Side-chain substitutions in a minibinder against a bacterial recombinase

The starting design was an 85-residue minibinder that lay against a bacterial recombinase through its third and fourth helices and the loop between them.

Target sequence: MSKPIDMTGLAIPKQGGVKRNRAYKTRLVAFHIERVVGMGCLVCGRPAQYHHSLLYKPRREDRGYPLCSAHHTDTRDSVHQMGERKFLAEYFIPLTWARDEWNKSQRLFEEK

Starting binder sequence: QTLEEVIAREFRSGRIEPKLREALRGKASEENLRKFDRVAEPIGEVYRADPNIGVNADAVIAMVARVLEISEELARDALEEIRAQ

Co-folded model of the target and the binder:
């Protein structure tokens, strides 16, 4: 006679099916960077690179801005050459932009 | 022409601010139009330096709305009016 399956030993999800391991975090950050870069440059709309924000200590991979090469590094009007606070002010980008987009990415990723 | 091509053309030529001003019919403040004109000039330099790179129209609509302090819907409608000319 076989024993009934012991349901008490099965892993029960702690919450609505969201995994929180290292692989999950890596996929979430990759999703975020791809989503943000896909928006296009915040200034001119040209194809973007991912600028890691310099405003966070310690540095966070999940805080970034989509900027074309000209506005990322290559010109006097770039974030690299202006400094990030001046750049954000010059182009009227809220200081909370990177945080707010990260929060949105987490919500969007969990809905998948 | 696509909206993306119109956007690139008008930024390259320096005509984007007067055309947006006309299409918006007073819905953006003079102060904000001056802010936009100031940022549009160096954006035009970027487009002129590399004229064949594509444009994400939604990113430009968001930038226009942000600088002019108008809705993205109004910014899109103004750019679509420019395209129709």
């Amino acid at each position: 006679m076989s024993k009934p399956i012991d349901m008490t030993g099965l892993a029960i999800p702690k919450q609505g099916g969201v995994k929180r391991n290292r692989a999950y975090k890596t996929r979430l950050v990759a999703f975020h960077i791809e989503r943000v870069v896909g928006m296009g440059c915040l200034v001119c709309g040209r194809p973007a690179q991912y600028h890691h924000s310099l405003l966070y200590k310690p540095r966070r991979e999940d805080r970034g801005y989509p900027l074309c090469s000209a506005h990322h590094t290559d010109t006097r009007d770039s974030v690299h050459q202006m400094g990030e606070r001046k750049f954000l002010a010059e182009y009227f980008i809220p200081l909370t932009w990177a945080r707010d987009e990260w929060n949105k990415s987490q919500r969007l990723f969990e809905e998948k | 022409q696509t909206l993306e091509e119109v956007i690139a053309r008008e930024f390259r030529s320096g005509r984007i601010e007067p055309k947006l001003r006309e299409a918006l019919r007073g819905k953006a403040s003079e102060e904000n139009l001056r802010k936009f004109d100031r940022v549009a000039e160096p954006i035009g330099e970027v487009y002129r330096a590399d004229p064949n790179i594509g444009v994400n129209a939604d990113a430009v609509i968001a930038m226009v709305a942000r600088v002019l302090e108008i809705s993205e819907e109004l910014a899109r409608d103004a750019l679509e009016e420019i395209r129709a000319q």

All structures and binding outcomes described here were estimated by computation, and none was measured.

From the third helix, binder Lys35 and Val39 rested against target Phe92, with Val39 also meeting Tyr91. Binder Ile43 covered target Val43 and Cys44, and binder Tyr47 hydrogen-bonded to the Cys44 backbone. In the binder's loop, Asp50 paired with target Arg46, while Asn56 bonded to the target backbone at Gly38, Met39 and Gly45. The fourth helix set Ala59 against target Gly40, Met63 against target Val43, and Arg66 and Val67 beside the target stretch around Phe92. Each round made one substitution in the binder and compared the variant with the running best, initially this design.

In the first round, p.Val39Trp greatly weakened predicted binding. The valine had fitted against target Tyr91 and Phe92, whereas the tryptophan variant could not be placed reliably on the target. An indole ring was probably too large for the space beside these aromatic residues.

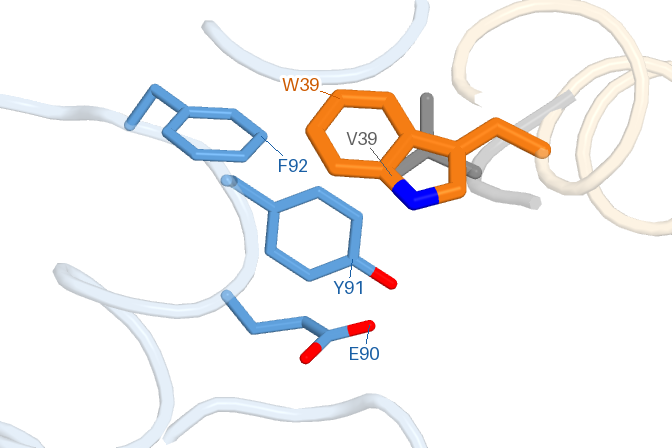
The p.Val39Trp substitution beside target Glu90, Tyr91 and Phe92, with the old side chain in gray, the new one in orange and target residues in blue. Dashes in these pictures mark polar contacts in a single prediction; the discussion ignores those that don't recur across predictions.

For modelled binding, p.Arg66Val in the second round was highly detrimental. The arginine had hydrogen-bonded to the backbone of target Leu42, Tyr91 and Phe92 and leaned on Ile93. Valine has neither the reach nor the side-chain donors for such bonds, which may explain why no dependable complex emerged.

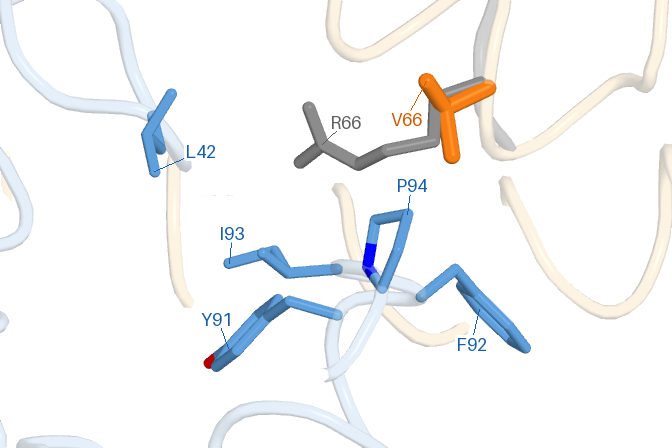
The p.Arg66Val variant laid onto the earlier design's pose, with target Leu42 and Tyr91 to Pro94.

The expected affinity of the third variant, p.Ala59Lys, sank far below the running best, and its position on the target became uncertain. The alanine methyl had sat against target Gly40. Because glycine lets a partner come very close to the main chain, there was probably no room for a long lysine.

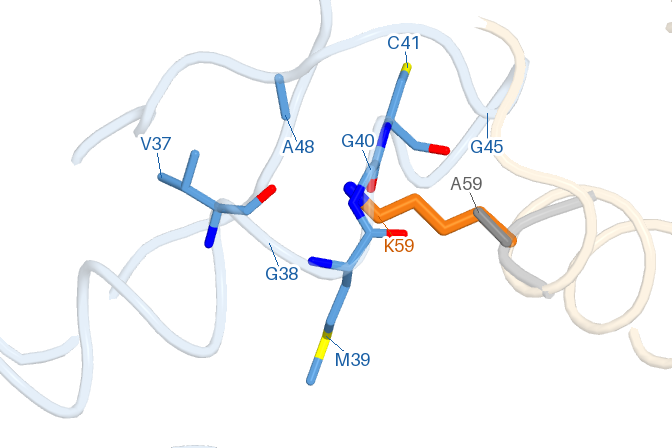
The p.Ala59Lys variant laid onto the earlier design's pose, with target Val37 to Cys41, Gly45 and Ala48.

What p.Arg66Gln did to predicted binding in the fourth round was to weaken it sharply, leaving no credible binding arrangement. Glutamine can donate hydrogen bonds, but it is shorter than arginine and uncharged. Polarity alone seemed insufficient to bridge the backbone of target Leu42 and that of Tyr91 and Phe92.

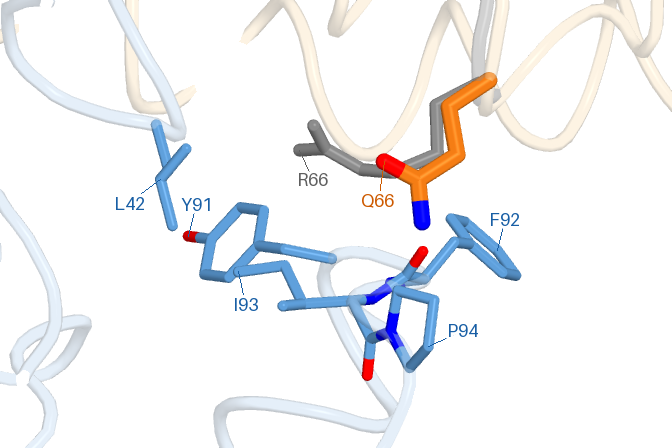
The p.Arg66Gln variant laid onto the earlier design's pose, with target Leu42 and Tyr91 to Pro94.

As far as computed binding went, p.Gly54Pro in the fifth round was beneficial, and this variant became the running best. Both glycine and proline only grazed target Gly45, Arg46 and Pro47, so direct contacts did not explain the gain. Proline restricts backbone rotation and may have held the binder's loop in a shape suited to the target.

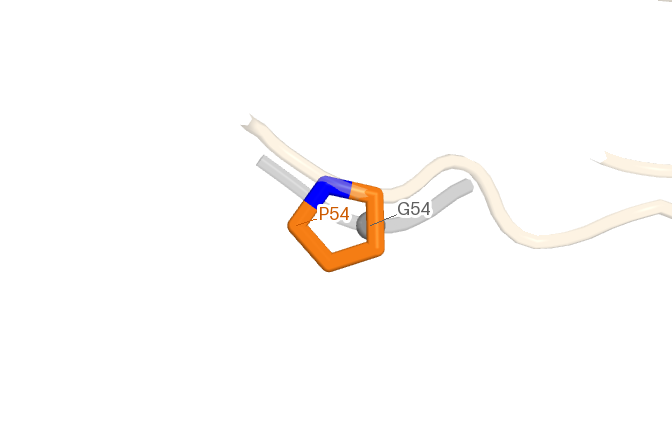
The p.Gly54Pro substitution, with no target residue close enough to be drawn.

In the sixth round, on the Pro54 background, the predicted affinity of p.Arg38Gln fell well short of the running best. The arginine had made only glancing contact with target Glu90 and Phe92, and the glutamine kept no consistent contact. The loss was larger than those contacts suggested, perhaps because a positive charge can attract Glu90 without touching it closely.

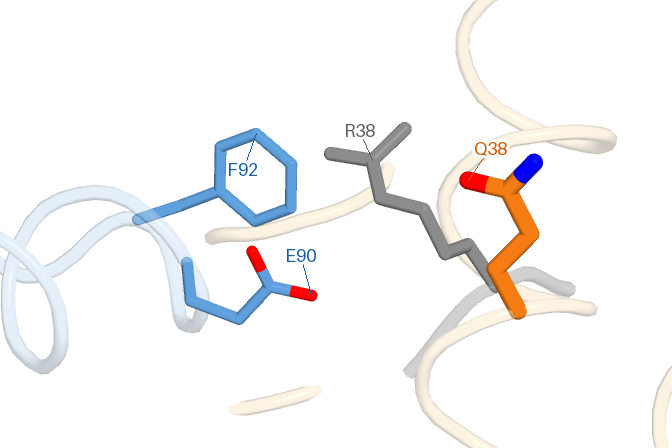
The p.Arg38Gln substitution near target Glu90 and Phe92.

The seventh round's p.Asp50Ser severely weakened modelled binding, and the complex could no longer be predicted with confidence. In the running best, the aspartate only brushed target Arg46, although the two had formed a salt bridge in the starting design. Serine removed the negative charge, which probably mattered even when the pairing was loose.

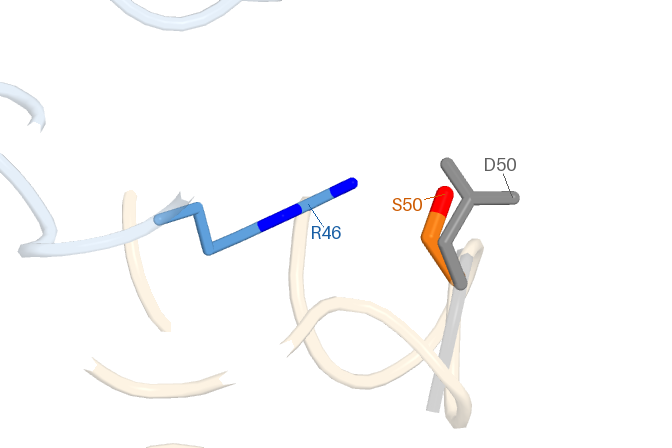
The p.Asp50Ser variant laid onto the earlier design's pose, with target Arg46.

In the eighth round, p.Ala59Leu was strongly detrimental to predicted binding. The alanine now lay against both Gly40 and Gly45 of the target, and the leucine variant found no convincing fit. Since a hydrophobic side chain fared as poorly as lysine had, size was a likelier obstacle than charge.

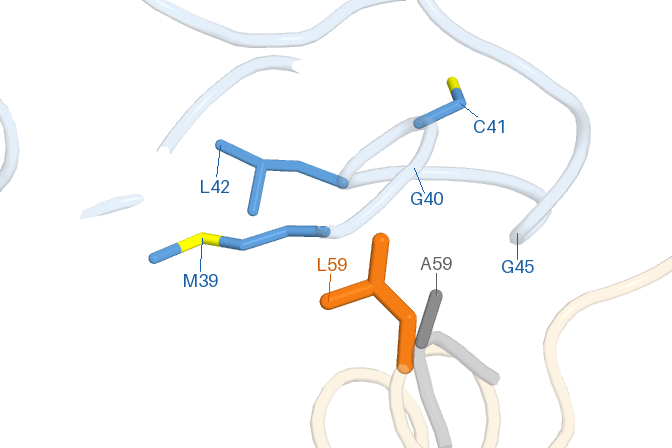
The p.Ala59Leu substitution beside target Met39 to Leu42 and Gly45.

The computed affinity of the ninth variant, p.Ala49Arg, stayed about level with the running best, and alanine was kept. The alanine had made no lasting contact with the target, and the arginine reached just far enough to skim target Thr75. The position appeared peripheral enough to accept a long, charged side chain without benefiting from it.

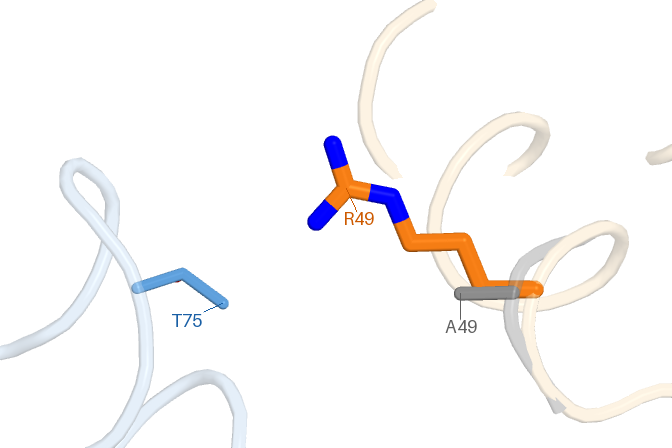
The p.Ala49Arg substitution near target Thr75.

The effect of p.Asn56Val in the tenth round was to weaken predicted binding. The main-chain hydrogen bond to target Gly45 survived, the valine met target Gly40, and binder Pro54 gained contact with target Pro47, so the contacts did not account for the decline. Valine branches next to the backbone and may have suited this loop's conformation poorly.

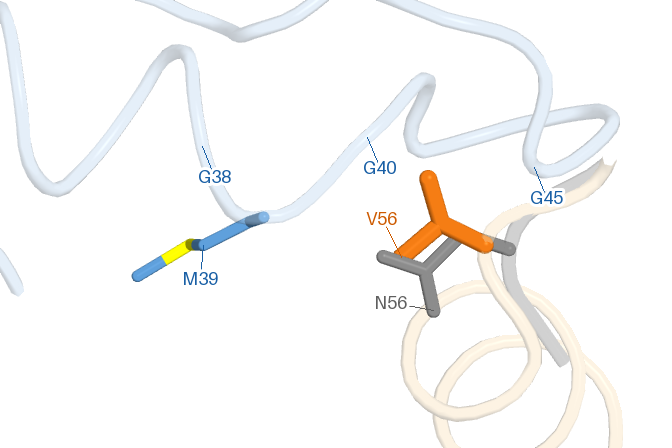
The p.Asn56Val substitution beside target Gly38, Met39, Gly40 and Gly45.

For expected binding, p.Lys35Val in the eleventh round was very detrimental, and no trustworthy complex was obtained. The lysine had lain against target Phe92, where its long aliphatic stem could cover the ring. Valine may have been too short to do this, and it is also less favorable in a helix.

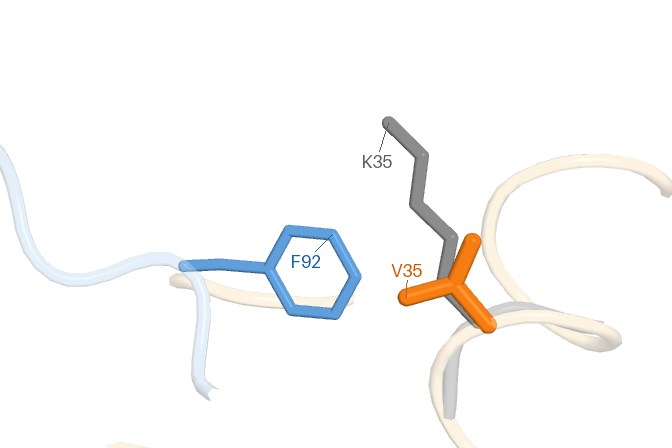
The p.Lys35Val variant laid onto the earlier design's pose, with target Phe92.

The predicted affinity of the twelfth variant, p.Arg66Ile, dropped far below the running best, with its placement unresolved. Isoleucine might have imitated the arginine's nonpolar contact with target Phe92 and Ile93, but not its bonds to the backbone of Leu42, Tyr91 and Phe92. Together with valine and glutamine, it pointed to a need for arginine's reach and guanidinium group.

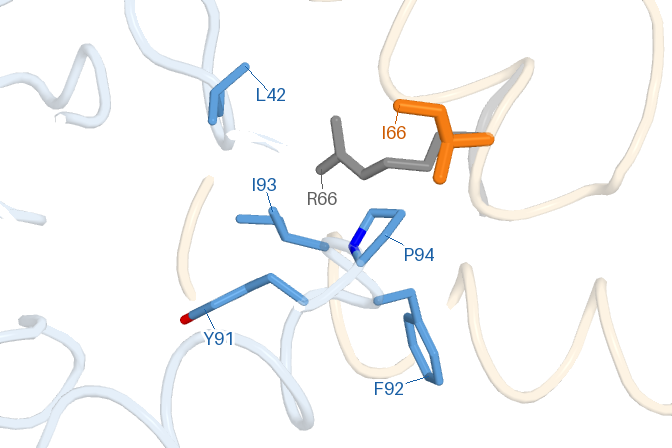
The p.Arg66Ile variant laid onto the earlier design's pose, with target Leu42 and Tyr91 to Pro94.

In the thirteenth round, p.Asp50Glu left modelled binding essentially as it was, and aspartate was retained. The longer glutamate turned a marginal contact with target Arg46 into a salt bridge, with no overall gain. Set beside the serine result, this suggested that the negative charge mattered more than the exact geometry of the pair.

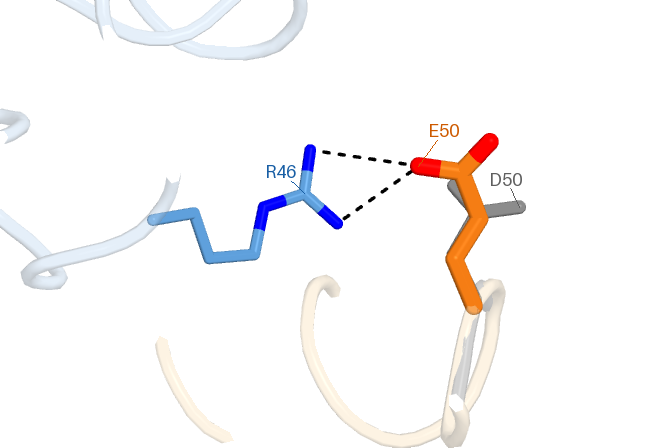
The p.Asp50Glu substitution beside target Arg46.

Where predicted binding was concerned, p.Pro54Leu in the fourteenth round was detrimental. Like proline, leucine made only faint contact with target Gly45, Arg46 and Pro47, but binder Val46 lost its backbone hydrogen bond to target Arg46. That both glycine and leucine fell behind proline supported a role for loop rigidity over side-chain bulk.

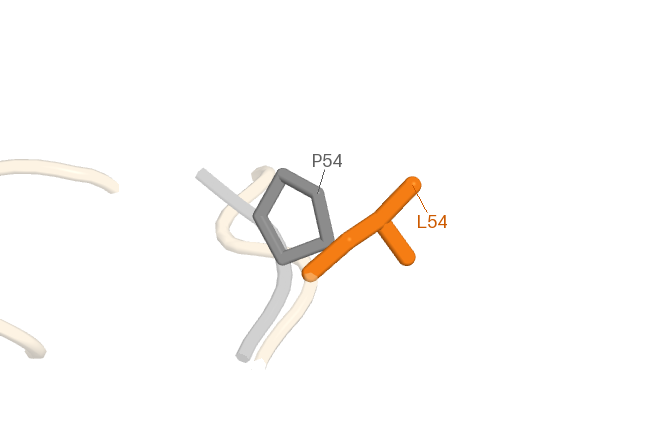
The p.Pro54Leu substitution, with no target residue near enough to be drawn.

The expected affinity of the fifteenth variant, p.Pro42Lys, rose above the running best, which it replaced. The proline had scarcely reached target Asp77 and Tyr91, whereas the lysine lay against both and formed salt bridges with target Asp77 and Glu90. Charge complementarity was a likely cause, although removing a proline from within the third helix may also have helped.

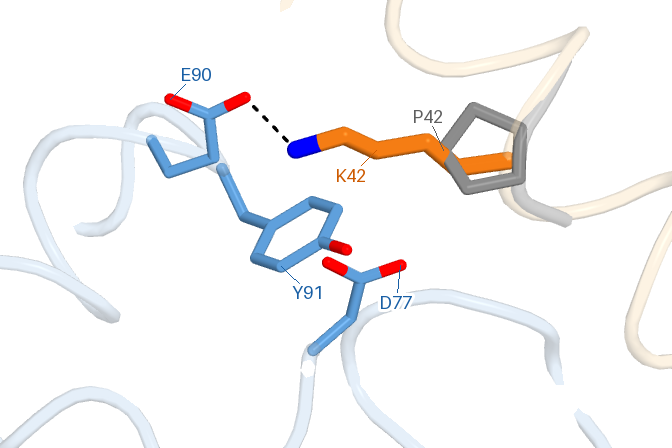
The p.Pro42Lys substitution among target Asp77, Glu90 and Tyr91.

What p.Asn56Tyr did to predicted binding in the sixteenth round, with Lys42 and Pro54 in place, was to leave it about the same, so asparagine stayed. Tyrosine gave up the asparagine's hydrogen bond to the target Met39 backbone, kept the main-chain bond to Gly45, and rested against target Gly40 and Pro47. Elsewhere, binder Pro54 and Ala59 gained contact with target Pro47 and Gly45, respectively, while binder Val46 and Val55 lost their packing against target Arg46 and Gly45. These gains and losses apparently cancelled.

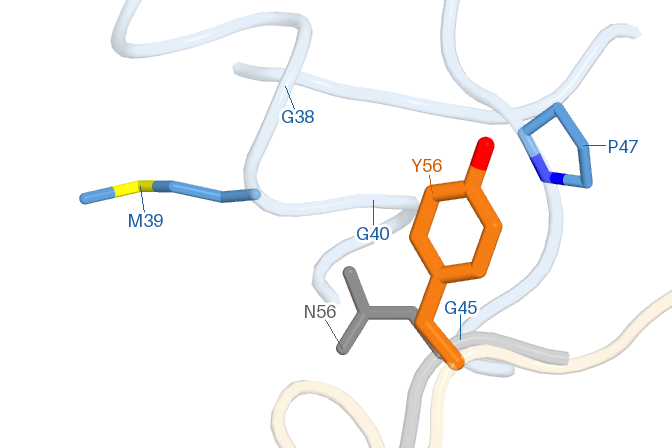
The p.Asn56Tyr substitution beside target Gly38, Met39, Gly40, Gly45 and Pro47.

The best design overall carried p.Pro42Lys and p.Gly54Pro. It was predicted to bind far better than the starting design, and its interface was modelled with confidence.

Final binder sequence: QTLEEVIAREFRSGRIEPKLREALRGKASEENLRKFDRVAEKIGEVYRADPNIPVNADAVIAMVARVLEISEELARDALEEIRAQ

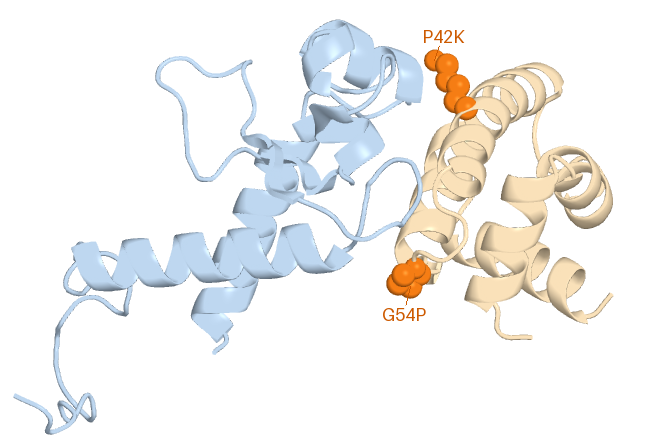
The whole final complex, with the target in pale blue, the binder in pale orange and the side chains that differ from the start as orange spheres.

Taken together, the predictions favored a binder that matched the target's charges. Positive side chains at binder positions 38 and 42 suited the acidic patch, where Arg38 paired with target Glu90 in the final model and Lys42 with both Asp77 and Glu90. Position 50 called for an acid, either aspartate or glutamate, opposite target Arg46. Binder Glu45 remained close to the like charge of target Asp77, a possible liability that was not tested.

Around target Tyr91 and Phe92, the predictions favored a long side chain such as lysine at binder position 35, a compact one such as valine at 39, and arginine at 66 to bond with the target backbone. Binder Ile43, Val46, Tyr47, Ile53, Met63 and Val67 supplied further packing but were never varied. Near target Gly40 and Gly45, the preference was for a small residue at binder position 59, asparagine or tyrosine at 56, and proline in the loop at 54. The changes to avoid, according to the predictions, were added bulk at 39 or 59, loss of charge at 38 or 50, valine at 35 or 56, and shorter, uncharged replacements for Arg66.